User: The target is the protein YceI from Betaproteobacteria: MTSRILKSTGTAFAAVLLTFNAHAVEYKAIDAAKSNVAFSYKQMGVGMDGKFKKFSAQLNFDPTKPAAAKATLEIDLASIDTGSSEADQEVTGKSWFHTAAFPKAVFVSNQIKQTAANQFEVAGKLTIKGQTKDISFPLKQTAQGNVGMFNGSFVMRRADFNIGEGMWAKFDTVANEVQVNFQITALASK
The starting minibinder is: MTKNEIQEMIIRRIFRKLLENQKENGSGSEETYEVEFDGKEYEVPQKALILFEEVVKKLKEKYGK

The predicted pose of the binder on its target:
């Protein structure tokens, strides 16, 4: 009696295969009422604050494919609120943002890496007033049910974007460094 | 805006900010001085007044006499 029992079976790594199909997490339109884009800077050595009231963001993230993640933030620069209507008129003008010609600040990510649980390093391009610069910043996610909150911060230098020209170009009145802090709140769609 | 109007805007913004900082961090035990600013009177802590006067001095050196 000849035993012809075995065909070869070469599936040593079948356990890797697909116990989970991870999908990109796409967030719905942001909840602007629960989101904030703020900044701080020094004027005559005194700490000053402001915010932008109108902005939009998108985040597409798949934890199994972080290289495919994308984030975009668009800020309506005319929505600036410095707490002073006179200052708001000045900073939307030609010497500052010149919002008539350059209505938006735009960030587009080109790399997102997970660095720890719910922590990422985001790199991309920031365009303001026709000038594009590379930036990177840490991003922290806090999830509560199907609500995601994303907090990030970075320092920008206003001279890199020609913000504050002419009599404003020196840094003795308004400092060069601007601390940006943001929180984006969004609903997960999947 | 003229240079004078910009200088006055900066002065008003700084004064308001220094008063706001005093409200957040003040104990109410500091010596205060009555200051008339922009047609109103304020009770200004000594630290805030010193910083404010320093700012005004720097602005006058930069923009005028």
């Amino acid at each position: 009696m000849t035993s012809r029992i075995l065909k070869s079976t070469g599936t040593a790594f079948a356990a890797v295969l697909l116990t989970f199909n991870a999908h990109a997490v796409e967030y719905k339109a942001i909840d602007a009422a629960k989101s904030n884009v703020a900044f701080s800077y020094k004027q005559m050595g005194v700490g000053m604050d402001g915010k932008f009231k109108k902005f939009s963001a998108q985040l597409n993230f798949d934890p199994t494919k972080p290289a495919a993640a994308k984030a975009t933030l668009e800020i309506d620069l005319a929505s600036i609120d410095t707490g002073s209507s006179e200052a708001d008129q000045e900073v939307t003008g030609k010497s500052w943002f010149h919002t008539a010609a350059f209505p938006k600040a735009v960030f587009v990510s080109n790399q997102i890496k997970q660095t720890a649980a719910n922590q990422f390093e985001v790199a991309g391009k920031l365009t303001i007033k026709g000038q594009t610069k590379d930036i990177s910043f840490p991003l922290k996610q806090t999830a509560q049910g199907n609500v995601g909150m994303f907090n990030g911060s970075f320092v920008m230098r206003r001279a890199d974007f020609n913000i504050g020209e002419g009599m404003w170009a020196k840094f003795d009145t308004v400092a060069n460094e601007v601390q940006v802090n943001f929180q984006i709140t969004a609903l997960a769609s999947k | 805006m003229t240079k004078n109007e910009i200088q006055e805007m900066i002065i008003r913004r700084i004064f308001r900010k220094l008063l706001e900082n005093q409200k957040e961090n003040g104990s109410g035990s500091e010596e205060t001085y009555e200051v008339e600013f922009d047609g109103k009177e304020y009770e200004v802590p000594q630290k805030a007044l010193i910083l404010f006067e320093e700012v005004v001095k720097k602005l006058k050196e930069k923009y005028g006499k």
Where does it sit?

Expert: Binder helix 1 lies against target residues including Q43, V46, E86, M167 and W168, while helix 2 meets M44, D172 and T173. All structures and outcomes here are predictions, untested by experiment.

User: Binder L18 rests on target V46. What does L to M at position 18 do?

Expert: It comes out behind in the prediction. M18 only grazes V46, and binder I14 shifts off that residue, suggesting that branched leucine fits better.

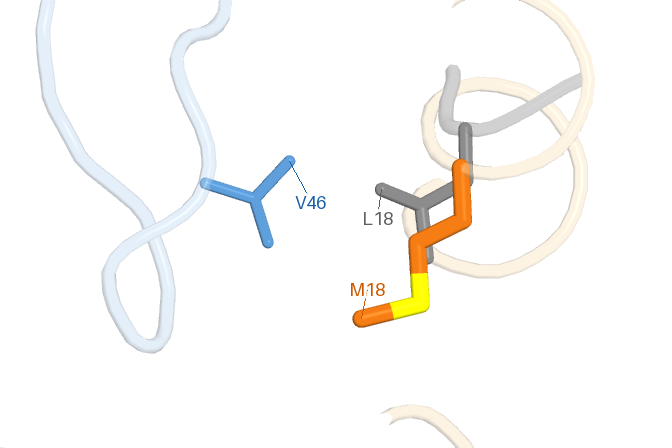
L to M at position 18 beside target V46, with the old side chain gray, the new orange and the target blue. Throughout, dashed lines are the polar contacts of just the one model drawn; a bond that most other predictions lack is treated as absent in the text.

User: The next step combines R to K at position 12, I to L at 14, R to I at 16 and K to R at 58. R12 pairs with target E86, I14 touches Q43 and V46, K58 touches M44, and R16 has no steady partner.

Expert: The set is predicted to be damaging. K12 keeps the salt bridge, L14 adds target M44 and R58 hydrogen-bonds to its backbone, while binder I10 loses Q43. These contacts don't clearly explain the result.

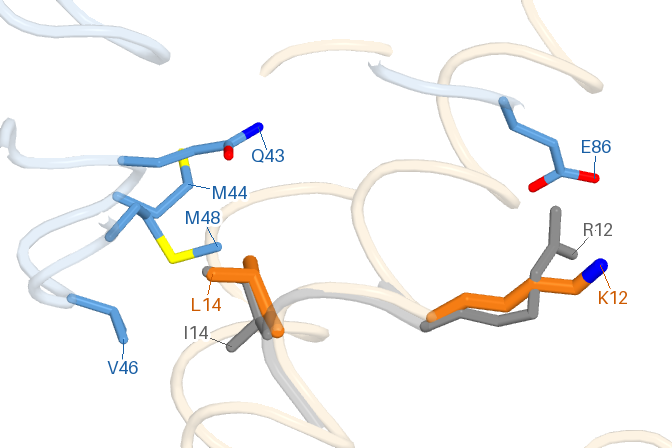
I to L at position 14 and R to K at 12, near target Q43, V46 and E86.

User: What about K to W at position 3, I to F at 6, R to Q at 13 and K to M at 62? K3 grazes target M167, I6 touches M167 and W168, R13 hydrogen-bonds to Y41, Q43 and T82, and K62 pairs with D172.

Expert: This comes out ahead in the prediction, and all four changes enter the running best. W3 settles on target M167, F6 contacts M167 and W168, Q13 hydrogen-bonds to S84, and M62 lies against M44, K170 and D172. Added nonpolar packing may outweigh the lost polar bonds, though no change can be credited alone.

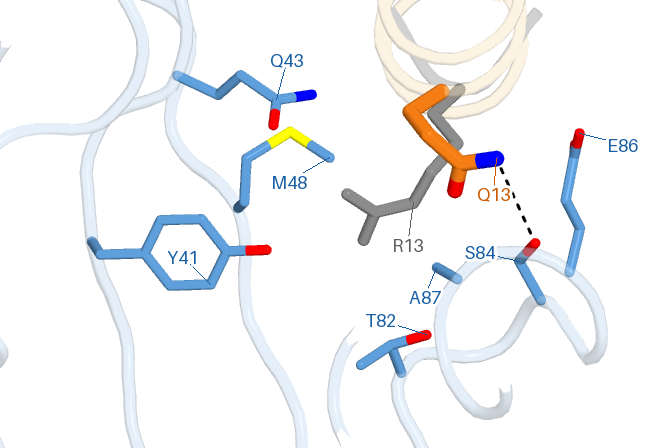
R to Q at position 13, near target Y41, Q43, T82 and S84.

User: F6 now sits against target M167 and W168. And F to W at position 6?

Expert: It falls far behind, with no reliable placement predicted for the binder. The larger ring may not fit.

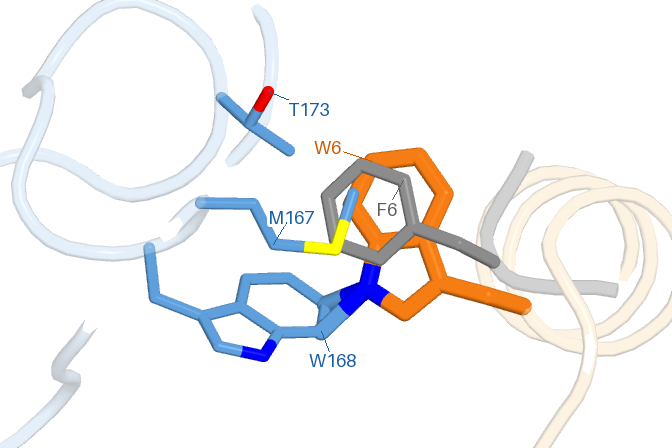
F to W at position 6, near target M167 and W168.

User: W3 leans on target M167. How does W to F at position 3 fare?

Expert: Heavy damage is predicted. F3 scarcely reaches M167, so tryptophan's broader surface probably matters here.

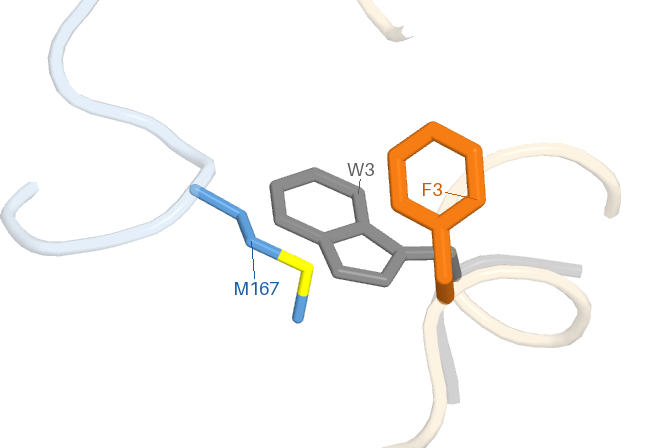
W to F at position 3, beside target M167.

User: Take I to M at position 10, Q to M at 13, V to L at 55 and K to L at 58. I10 touches target Q43 and W168, Q13 bonds to S84, and the other two meet M44.

Expert: This step lands far behind in the prediction, and no trustworthy complex emerges. Crowding or the loss of glutamine's polar group could be responsible.

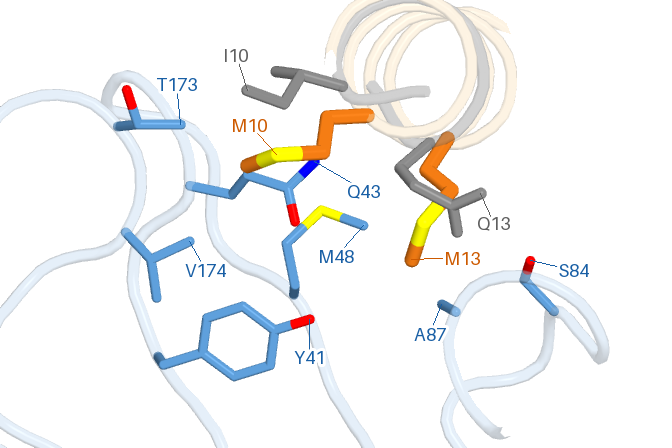
Q to M at position 13 and I to M at 10, near target Q43, S84 and T173.

User: What of F to Y at position 6, where the ring contacts target M167 and W168?

Expert: It is predicted to be very damaging. Y6 keeps both contacts and hydrogen-bonds to target E90, but binder M9 loses W168, Q13 loses S84 and I14 loses Q43. Accommodating the hydroxyl may displace the helix.

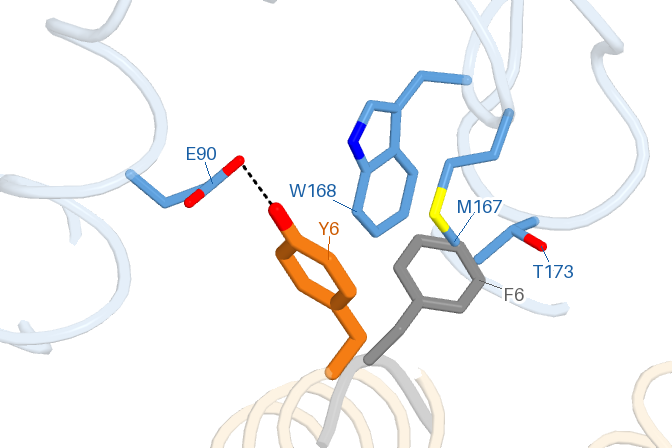
F to Y at position 6, near target E90, M167 and W168.

User: L59 touches target M44. What happens with L to V at position 59?

Expert: The change is predicted to be tolerated, about level with the running best, which keeps L59. Valine still reaches M44, so a smaller nonpolar group seems sufficient.

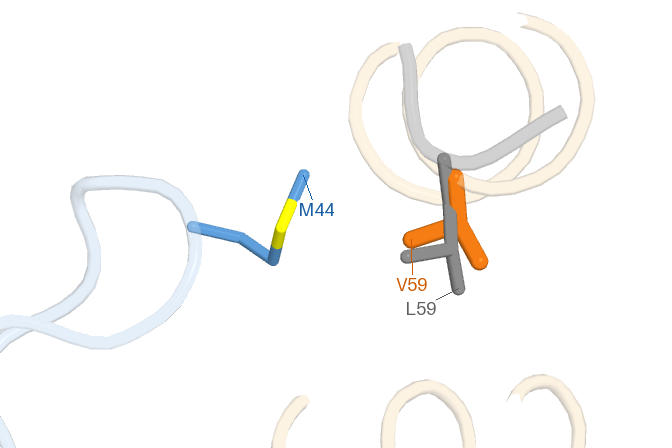
L to V at position 59, beside target M44.

User: Suppose that change joins T to V at position 2, R to E at 16 and Y to L at 63. T2 grazes target M167, R16 now hydrogen-bonds to S84, and Y63 touches K170 and bonds to T173.

Expert: The prediction puts this far behind, without a dependable binding arrangement. Since V59 alone is tolerated, suspicion falls on the others, perhaps through lost hydrogen bonds.

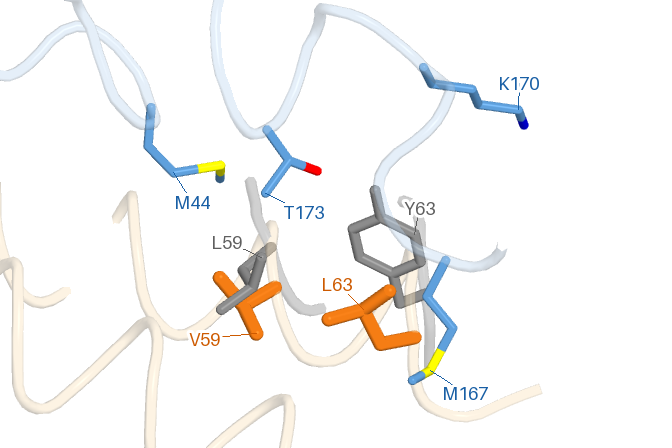
Y to L at position 63 and L to V at 59, near target M44, K170 and T173.

User: M62 lies against target M44, K170 and D172. What about M to K at position 62?

Expert: Restoring lysine is predicted to be severely damaging, leaving the binder's placement uncertain. Although lysine pairs with D172 in the starting design, the running best seems to depend on methionine's nonpolar packing.

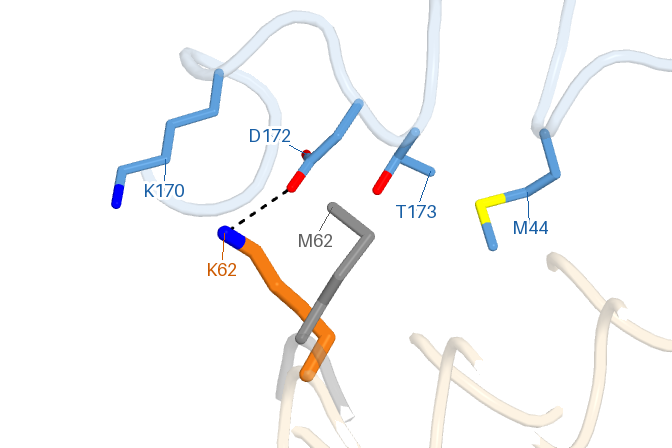
M to K at position 62, near target M44, K170 and D172.

User: Next come T to V at position 2, W to Y at 3, M to Q at 62 and Y to D at 63. T2 and W3 sit by target M167, while M62 and Y63 share K170.

Expert: Together they come out far behind in the prediction. Q62 hydrogen-bonds to target T173 and the D172 backbone, but V2, Y3 and D63 make no lasting contact. The new bonds apparently cannot replace the aromatic packing.

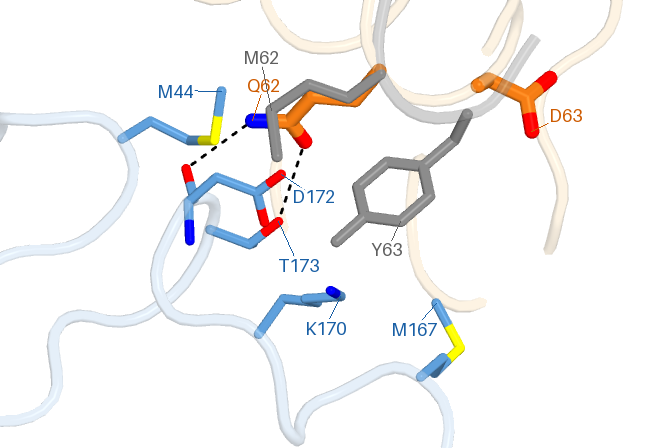
M to Q at position 62 and Y to D at 63, near target K170, D172 and T173.

User: And W to I at position 3, K to V at 17, M to S at 62 and Y to L at 63? K17 touches target V46 and M48 and pairs with D49; the others contact the loop spanning M167 to T173.

Expert: The predicted damage is large, and no convincing complex forms. Shrinking four interface side chains and removing a charge probably sacrifices too much.

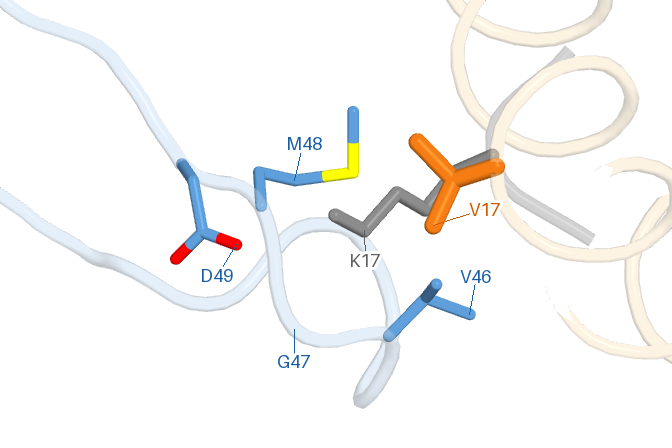
K to V at position 17, near target V46, M48 and D49.

User: Consider M to E at position 9, I to V at 10, R to N at 16 and K to R at 17. M9 touches target E86, A87, E90 and W168, I10 meets Q43 and W168, R16 bonds to S84, and K17 pairs with D49.

Expert: This step trails far behind, with no settled position predicted. Repulsion between binder E9 and target E86 and E90 is plausible, though that change is not isolated.

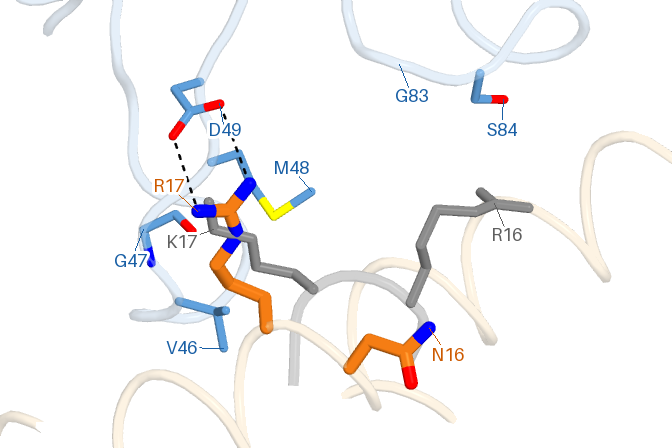
K to R at position 17 and R to N at 16, near target D49 and S84.

User: I14 rests on target Q43 and V46. What does I to T at position 14 do?

Expert: It is predicted to be highly damaging. T14 hydrogen-bonds to Q43 and still touches V46, but binder Q13 loses target S84. This spot probably prefers a larger nonpolar group.

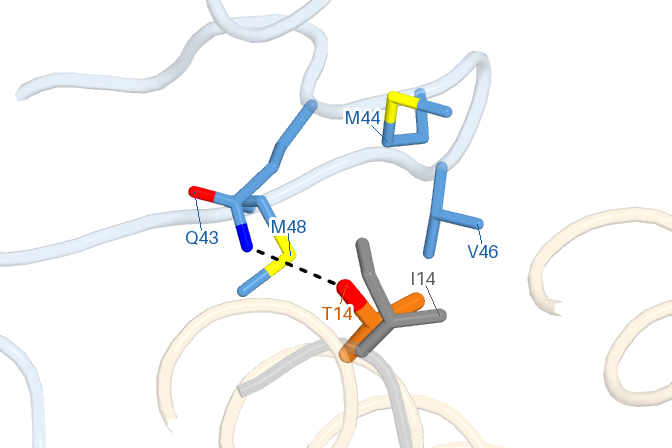
I to T at position 14, near target Q43 and V46.

User: How about F to L at position 6, I to V at 10, V to M at 55 and L to D at 59? F6 and I10 share target W168, and V55 and L59 share M44.

Expert: The combination drops far behind in the prediction. L6, V10 and M55 keep their partners, but D59, K58 and M62 all lack contact with target M44. A charge may disrupt that nonpolar cluster.

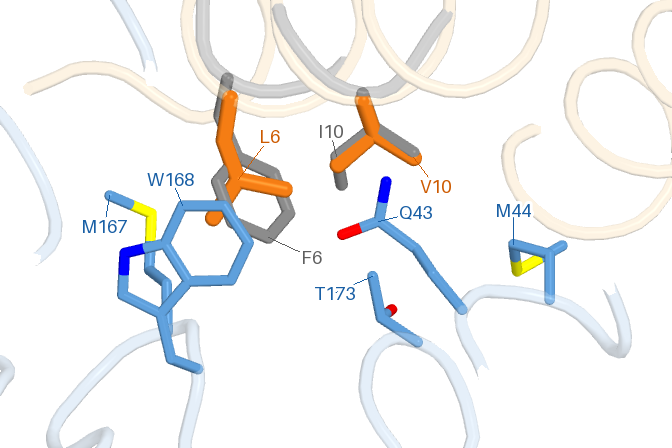
I to V at position 10 and F to L at 6, near target Q43, M167 and W168.

User: L51 has no steady target partner. What about L to H at position 51?

Expert: It is predicted to be advantageous and joins the running best. H51 only brushes target V46, while binder L18 regains the V46 contact lost in the third step. The benefit may be indirect; the contacts leave its cause unclear.

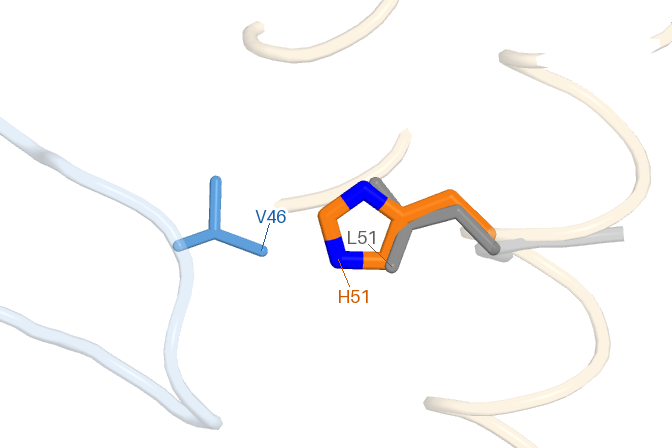
L to H at position 51, beside target V46.

User: Which design is best overall?

Expert: The one carrying W3, F6, Q13, H51 and M62, which has a confidently modelled interface and comes out far ahead of the start in the prediction: MTWNEFQEMIIRQIFRKLLENQKENGSGSEETYEVEFDGKEYEVPQKALIHFEEVVKKLKEMYGK

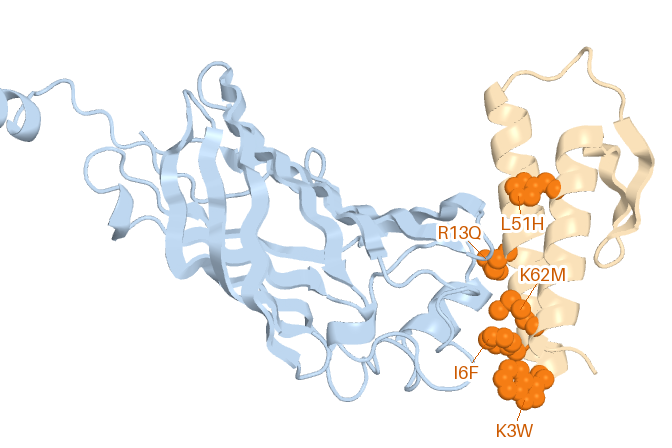
The final complex, with the target pale blue, the binder pale orange and side chains differing from the start as orange spheres.

User: What does this target want from a binder?

Expert: The predictions favor aromatics of particular sizes: binder W3 on target M167, and F6 on M167 and W168. They favor nonpolar residues at binder positions 9, 10, 14 and 18, and a cluster of V55, L59 and M62 around target M44, with valine tolerated at 59. Histidine is preferred to leucine at 51. The favored design also keeps polar links, from binder R12 and K17 to target E86 and D49, and from binder Q13 and Y63 to target S84 and T173.

The predictions disfavor a bigger side chain at binder position 6, a smaller ring at 3, threonine at 14, methionine at 18 and lysine at 62. Acidic residues at 9, 59 and 63 also look risky, though they appear only in combined changes.